A tryptophan, next to last in its chain, marks the binding site on this target, a DUF402 domain-containing protein. The site also takes in the target's first strand and several loops.

Target sequence: MLYLFGFDRIGVAVSDIYFVDPEPIPGQEGAERGVRLEIRRLEQGELKGSIYSARPIAVDRPLWRIDLLESVESAPGSFDRTHHHPTIEGWEPGPRVFDTELSGEPLKWLGARLVDLEGVLDEVGFDRGEVSAADVAGLRDRAPEIVDTVARLLERIHTGELGTPPDAGSATSVRASWL

The starting design is a 71-residue minibinder: MRWSIEVDATEDREEKILRIKIKIKPDDPDEELGVDLKEFLKQILRLFGYENPEIIKLVVKGNEVEVEYKI

Backbone model:
Amino acid sequence: MLYLFGFDRIGVAVSDIYFVDPEPIPGQEGAERGVRLEIRRLEQGELKGSIYSARPIAVDRPLWRIDLLESVESAPGSFDRTHHHPTIEGWEPGPRVFDTELSGEPLKWLGARLVDLEGVLDEVGFDRGEVSAADVAGLRDRAPEIVDTVARLLERIHTGELGTPPDAGSATSVRASWL
Amino acid sequence: MRWSIEVDATEDREEKILRIKIKIKPDDPDEELGVDLKEFLKQILRLFGYENPEIIKLVVKGNEVEVEYKI
């Protein structure tokens, strides 16, 4: 499942993931499942030969990422692989950053960041000009809906409906997907 | 918020089909929302690890899109 919430210059992408790191750091071996949330830039395209006022949507580079993950061998709700990426260079996230407050209360931690978009941009070192006042206000207003979407996806993962490959640990699931 | 998009992607590995269902929801029902479907589908296909699979079905019904790829 993929959910996109569109604002002025940014969007929020929320997806279920099943991830296997091909080169894991010791203690981070095996498959991980959960929810990925990204704040991504939106590109506004030009109207191409149409008299209709269409606003084309193009999802561009990530500005911020959080992965609400657990090992598939851990109890549901452990969040023992949960992290965020406070640095992103171009299209590639920097190293995983673990935080005990994040893994302890992931939905609360996420909600606090979504209502503080300017603080998130300062943390990741992006120019505040990357977003508009409408982005900041819009994301703050919709943060509860986004967090509810994350919570509902986590429930579907913990019940086994989502977050599992058909053939359990398929090698095709080792590819990083960026939206 | 100006819009939301829901994407439901499923693989049928026995039939070797990837089915993608997209629902586009503008916040203002009177606003026409254009999606670059070709580019958007390309980004979704990367999520499943595919580059350029063969399209075997494309159906557009209002704000809903259904596409099937041979994989």

All structures and changes in binding here are computed, and none has been confirmed by measurement. Each mutant is made from the best design so far and compared with it, and its substitutions, always in the binder, are kept only if it does better.

Is p.Arg13Lys/p.Leu47Phe predicted to weaken or strengthen binding? Loop residue Arg13 forms a salt bridge with target Asp167, while Leu47, in the binder's first helix, grazes target Ser177.

Prediction: Strengthens, greatly, and both substitutions are carried forward. The binder shifts, and Lys13 keeps the salt bridge while adding a hydrogen bond to the backbone of target Pro166. Phe47 packs against target Leu2, Ala176 and Trp178 and hydrogen-bonds through its backbone to Ser177. The ring probably fills this hydrophobic patch better, though neither substitution is tested alone.

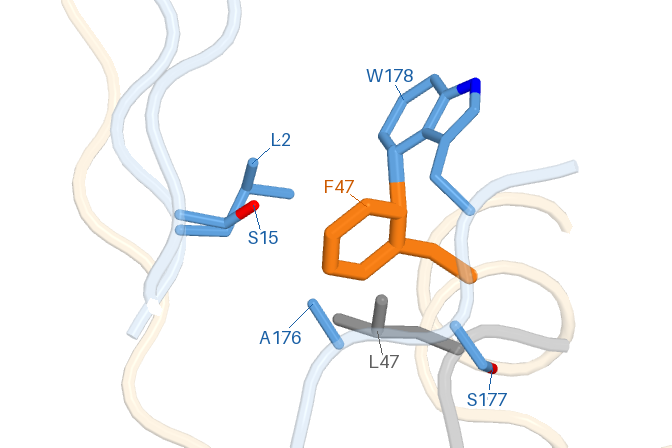
The p.Leu47Phe site, with the old side chain gray, the new one orange, and target Leu2, Ser15, Ala176, Ser177 and Trp178 blue. In every panel, a dashed line is a polar contact in that particular model; the text goes by what most predictions agree on, which may be fewer bonds.

Binder Arg2 pairs its backbone with target Gly6, rests on Phe7 and lies near the like-charged Arg55; binder Tyr50 brushes target Val174. Which word fits the expected binding of p.Arg2Asp/p.Tyr50Phe: stronger or weaker?

Prediction: Much weaker. The binder can no longer be placed reliably. Aspartate might have eased the charge repulsion, but there are no trustworthy contacts to show what happens instead.

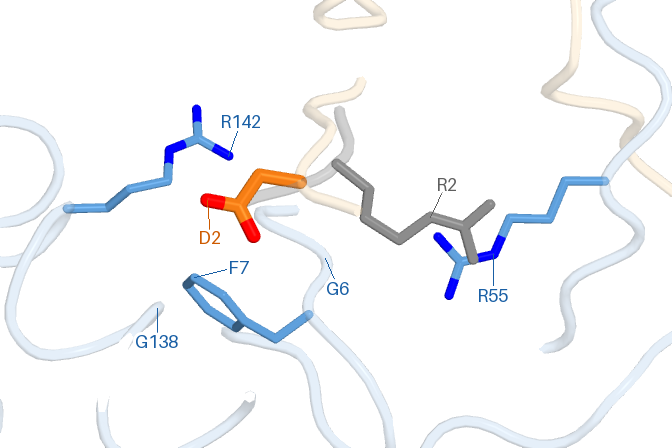
The p.Arg2Asp site with target Gly6, Phe7, Arg55 and Arg142.

Does p.Ala9Phe/p.Asp36Glu strengthen or weaken the modelled complex? Ala9, in the binder's first strand, packs against target Val174 and shares a backbone hydrogen bond with it. Loop residue Asp36 has no regular partner.

Prediction: Weakens it considerably. Phe9 meets target Met1 and Leu2 instead, and Glu36 skims target Lys48 and Ile57. The binder shifts and its Phe47 leaves target Leu2, suggesting that the two rings compete for space.

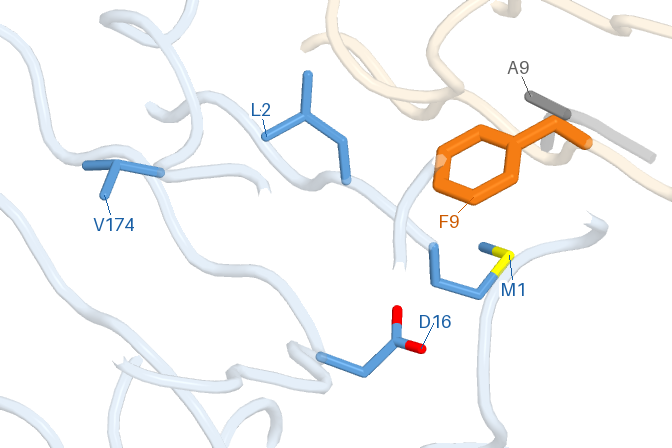
The p.Ala9Phe site with target Met1, Leu2 and Val174.

Binder Thr10, on the first strand, lightly touches target Thr172, Ser173 and Val174, while loop residue Glu32 makes no lasting contact. In your opinion, does p.Thr10Phe/p.Glu32Ile push predicted affinity up or down?

Prediction: Down. Phe10 finds no steady partner, although Ile32 packs against target Tyr52 and pairs backbones with Ser53. As the binder moves, Phe47 loses target Ala176 and its backbone pairing with Ser177, which may outweigh those gains.

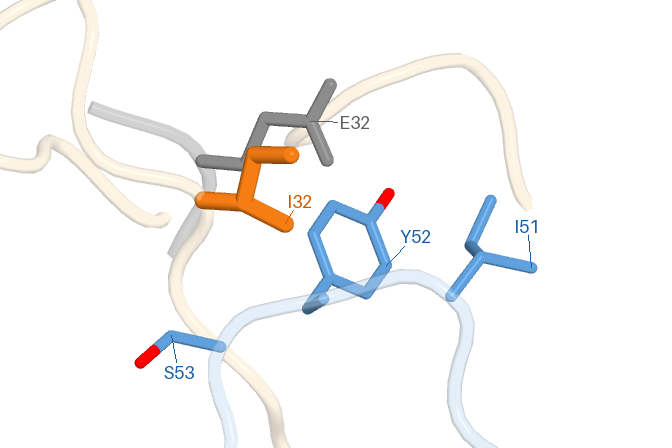
The p.Glu32Ile site with target Ile51, Tyr52 and Ser53.

Should we expect p.Val7Ser/p.Glu14Asp to weaken or strengthen binding? Strand residue Val7 shares a backbone hydrogen bond with target Leu2, and loop residue Glu14 has no regular target contact.

Prediction: Weakens, severely, with no dependable bound arrangement. Serine has the same backbone groups as valine but is polar and less inclined to form strands, so it may unsettle the pairing.

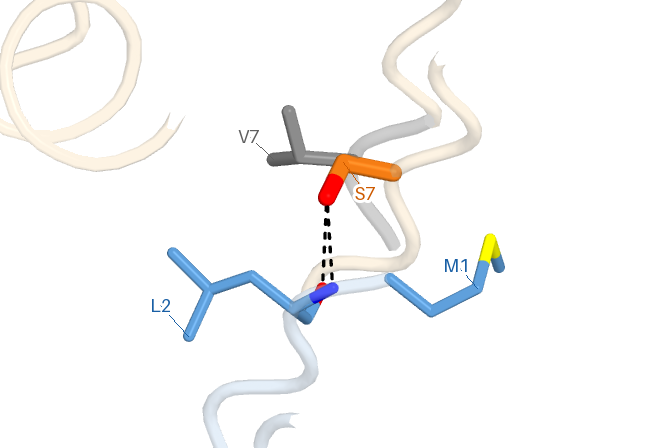
The p.Val7Ser site with target Met1 and Leu2.

Ser4, on the same binder strand, lies against target Phe5, whereas binder Asp36 is unengaged. Is the computed binding of p.Ser4Tyr/p.Asp36Ile stronger or weaker?

Prediction: Far weaker. Tyr4 contacts target Tyr3 and Phe5, and Ile36 reaches target Ile57. However, the binder shifts, parting its Gln43 from target Ala58 and Val59 and its Phe47 from target Leu2. The added packing seems to come at the helix's expense.

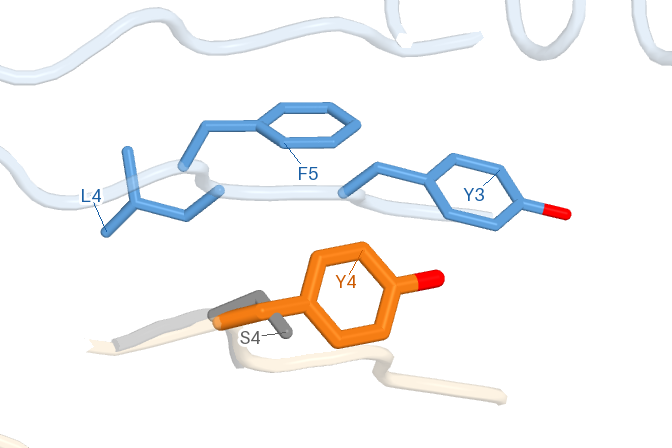
The p.Ser4Tyr site with target Tyr3, Leu4 and Phe5.

Does p.Gln43Glu/p.Ile44Thr strengthen or weaken the predicted complex? In the binder's helix, Gln43 packs against target Ala58 and hydrogen-bonds to the backbone of target Val59, while Ile44 just reaches target Leu2.

Prediction: Weakens it sharply. Glu43 merely grazes target Leu179, Thr44 has no steady contact, and the binder shifts, loosening Phe47. Glutamine can donate a side-chain hydrogen bond and charged glutamate cannot, which could explain part of the loss.

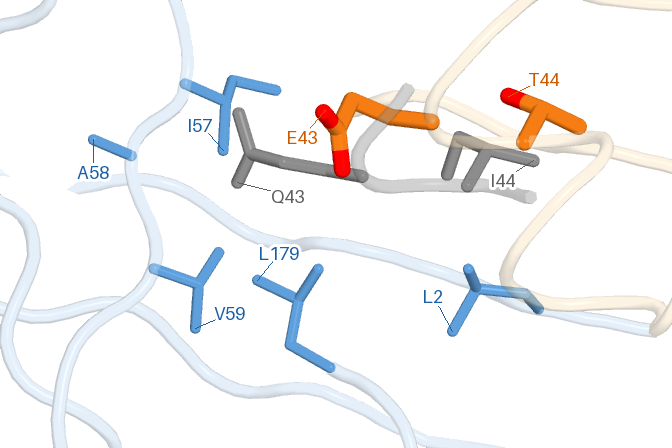
The p.Gln43Glu/p.Ile44Thr sites with target Leu2, Ala58, Val59 and Leu179.

Binder Trp3, on the strand, and Phe40, on the helix, both lean on target Leu4 and Ile57. Trp3 also covers target Gly6 and pairs with its backbone. Would you say p.Trp3Asn/p.Phe40Leu moves computed affinity up or down?

Prediction: Down, a long way. No reliable placement emerges. Removing both aromatic side chains probably hollows out a hydrophobic cluster, though their separate shares are unknown.

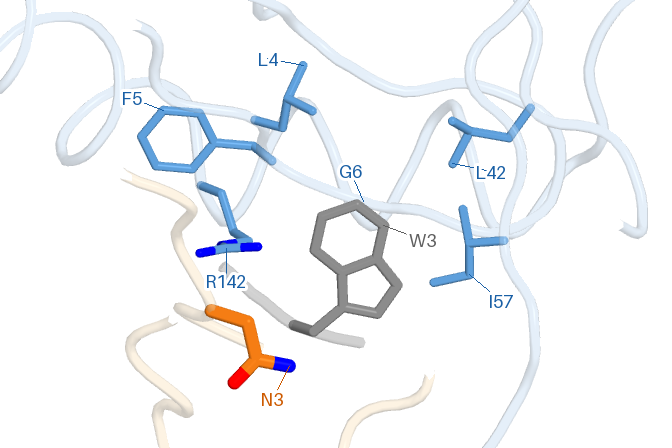
The p.Trp3Asn site with target Leu4, Gly6, Leu42 and Ile57.

Is p.Gln43Glu/p.Tyr50Leu expected to weaken or strengthen binding? Gln43 holds target Ala58 and Val59, and loop residue Tyr50 has a glancing contact with target Val174.

Prediction: Weakens, greatly. Neither new residue keeps a steady contact, and in the shifted complex binder Phe47 loses target Leu2, Ala176 and the Ser177 backbone pairing. Two large setbacks with Glu43 cast suspicion on it without isolating it.

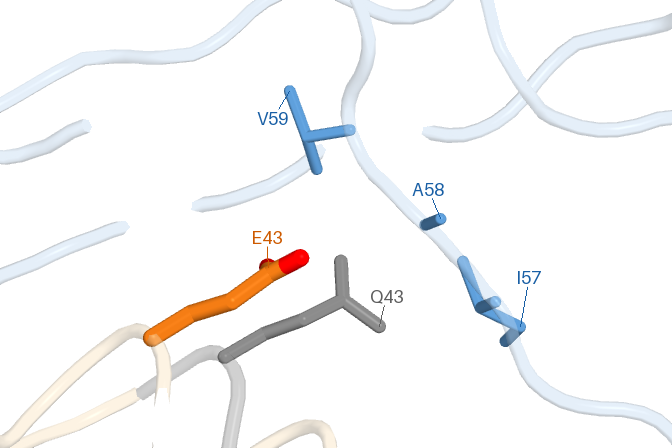
The p.Gln43Glu site with target Ile57, Ala58 and Val59.

Binder Ala9 and Tyr50 both meet target Val174, the first closely and the second faintly. Pick the word for the modelled binding of p.Ala9Asn/p.Tyr50Asn: stronger or weaker?

Prediction: Much weaker. Asn9 only brushes target Met1, Asn50 is disengaged, and binder Gln43 loses its hydrogen bond to target Val59. Both replacements tried at position 9 give up Val174, so a small side chain may fit best.

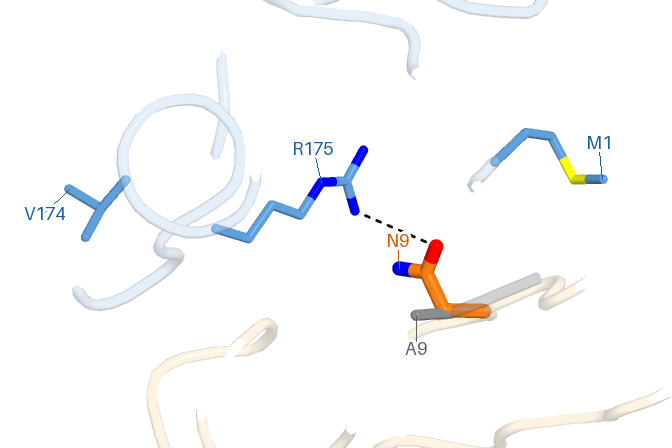
The p.Ala9Asn site with target Met1, Val174 and Arg175.

Does p.Gly34Pro/p.Val35Leu strengthen or weaken the computed complex? In a binder loop, Gly34 skims target Ala54 and Arg55, and Val35 rests on target Ile57.

Prediction: Strengthens it, and both substitutions join the best design so far. Pro34 packs against target Ala54, Arg55 and Ile57, while Leu35 only grazes Ile57. Binder Arg2 gains a salt bridge to target Asp141 and binder Val7 settles on target Leu2, although the binder's Met1 loses its packing. Proline plausibly stiffens the loop and adds nonpolar surface, but Leu35 may contribute too.

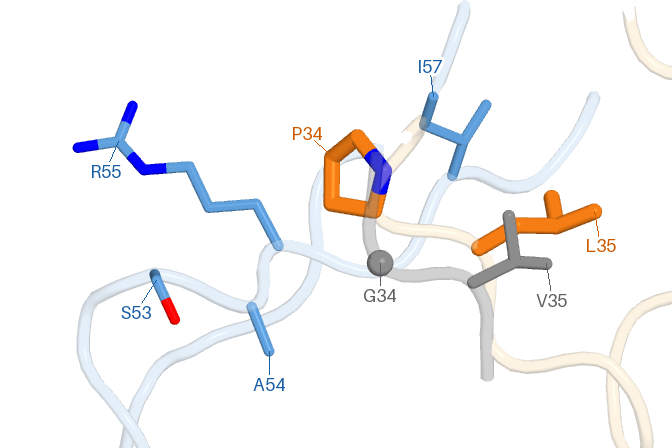
The p.Gly34Pro/p.Val35Leu sites with target Ala54, Arg55 and Ile57.

On the binder's first strand, Ile5 pairs backbones with target Leu4, and Asp8 lies against target Met1. Do you think p.Ile5Ala/p.Asp8Glu sends predicted affinity up or down?

Prediction: Down, steeply. Both contacts survive, and binder Phe48 gains target Leu2. Yet binder Pro34, Gln43 and Phe47 lose packing with target Ala54, Val59 and Ser15, respectively, hinting at an indirect effect on the fit.

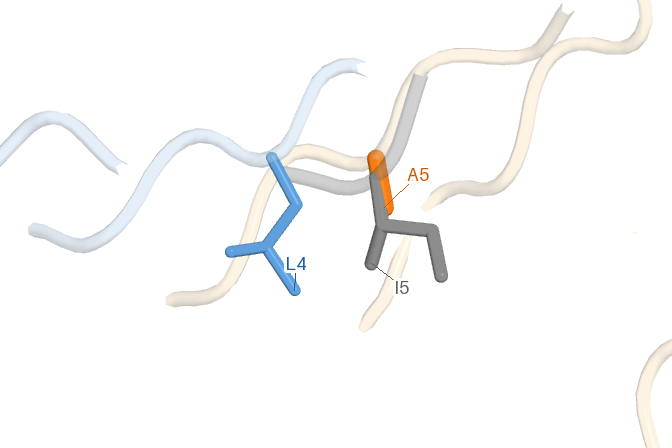
The p.Ile5Ala site with target Leu4.

Is p.Ile5Ala/p.Glu39Asp predicted to weaken or strengthen binding? Ile5 has its backbone bond to target Leu4, and helix residue Glu39 has no lasting target contact.

Prediction: Weakens. Ala5 keeps the bond and Asp39 reaches target Pro56, but binder Pro34 again leaves target Ala54. Alanine favors strands less than isoleucine does, which may matter even with the pairing intact.

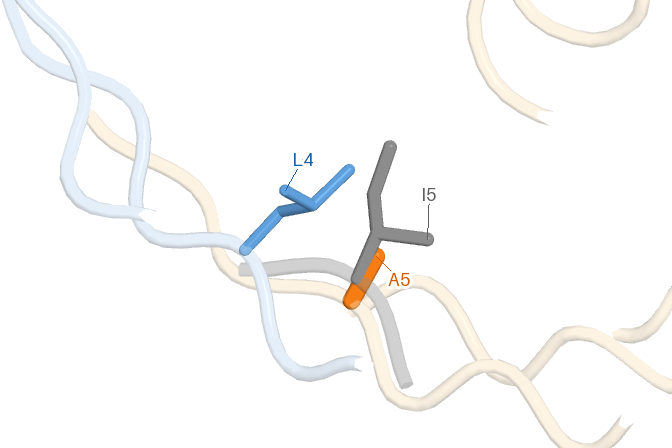
Target Leu4 beside p.Ile5Ala.

Binder Val59, in the third strand, makes no regular contact with the target, unlike Ile5, which pairs with target Leu4. Is the expected binding of p.Ile5Ala/p.Val59Asn stronger or weaker?

Prediction: Weaker. Ala5 stays paired and Asn59 stays unengaged. Despite some new packing elsewhere, binder Gln43 loses its hydrogen bond to the target's Val59, and binder Phe47 leaves target Ser15. Losing two hydrophobic side chains might disturb the binder's own fold.

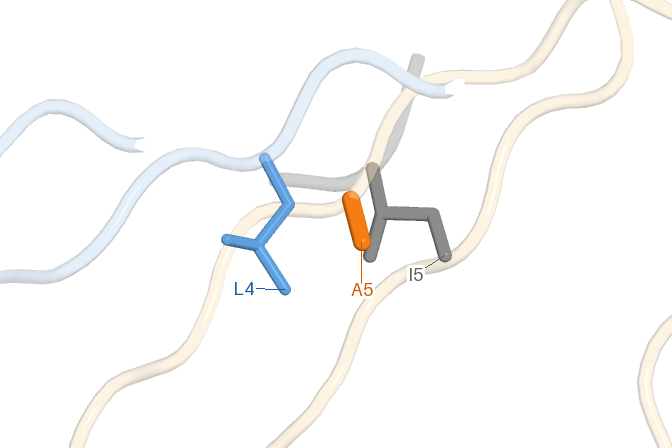
A close view of p.Ile5Ala and target Leu4.

Does p.Ser4Thr/p.Ile5Ala strengthen or weaken the modelled complex? These strand neighbors meet target Phe5 and the backbone of target Leu4, respectively.

Prediction: Weakens it. Both contacts persist, and Ala5 even packs against Leu4, but binder Pro34 parts from target Ala54 and binder Gln43 from target Val59. Threonine's preference for strands apparently does not offset these losses.

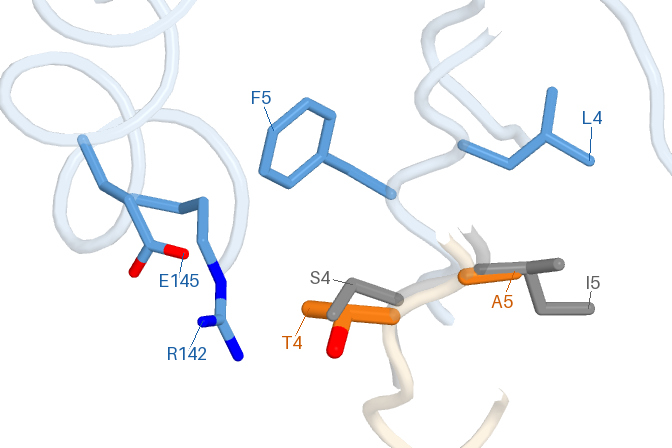
The p.Ser4Thr/p.Ile5Ala sites with target Leu4, Phe5, Arg142 and Glu145.

Binder Pro26, in the second strand, has no steady target partner, while Ile5 bonds to target Leu4. What is your view: does p.Ile5Ala/p.Pro26Val push computed affinity up or down?

Prediction: Down. Ala5 retains the bond and Val26 finds no partner. Some contacts form elsewhere, but binder Trp3, Pro34 and Phe47 lose target Ile57, Ala54 and Ser15, respectively. Every mutant carrying Ala5 fares worse, which implicates it, although it never appears alone and its own contacts do not explain why.

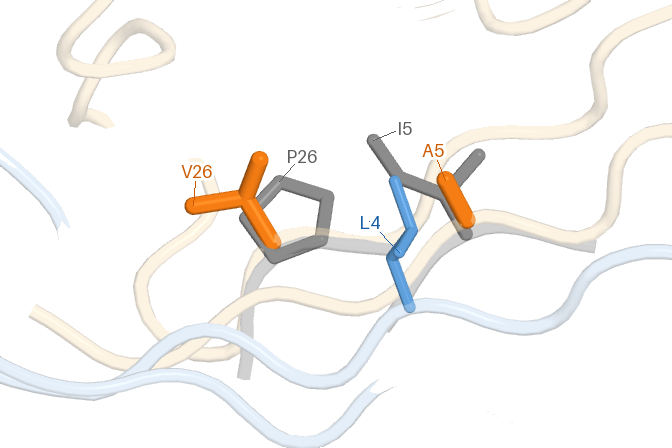
A close view of p.Ile5Ala/p.Pro26Val with target Leu4.

The best design overall is p.Arg13Lys/p.Gly34Pro/p.Val35Leu/p.Leu47Phe, which has a confidently modelled interface and is predicted to bind far better than the starting design.

Final sequence: MRWSIEVDATEDKEEKILRIKIKIKPDDPDEELPLDLKEFLKQILRFFGYENPEIIKLVVKGNEVEVEYKI

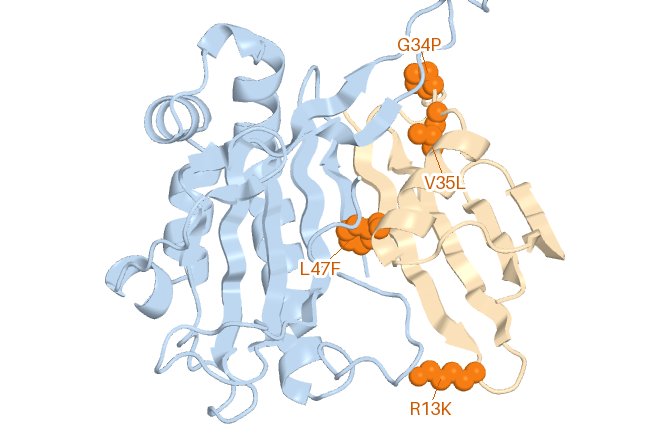
The whole final complex, with the target pale blue, the binder pale orange and the side chains that differ from the start as orange spheres.

The predictions favor a binder strand whose positions 3, 5 and 7 pair with the backbone of target Gly6, Leu4 and Leu2. Branched, hydrophobic Ile5 and Val7 appear to suit it, along with small residues at 4 and 9. Aromatic side chains cover the hydrophobic patches: binder Trp3 and Phe40 around target Leu4, and binder Phe47 against target Leu2 and Trp178. The preferred design also offers Pro34 to target Ala54, Arg55 and Ile57, and the neutral amide of Gln43 to the backbone of target Val59. Binder Arg2, Lys13 and Asp27 supply opposite charges to target Asp141, Asp167 and Arg142, respectively.

With the caution that all substitutions come in pairs, the predictions argue against acidic residues at binder positions 2 and 43, smaller side chains at 3, 5, 7 and 40, and replacing Tyr50, slight as its contact is. They also disfavor added bulk that gains a local contact while drawing Gln43 or Phe47 away from the target.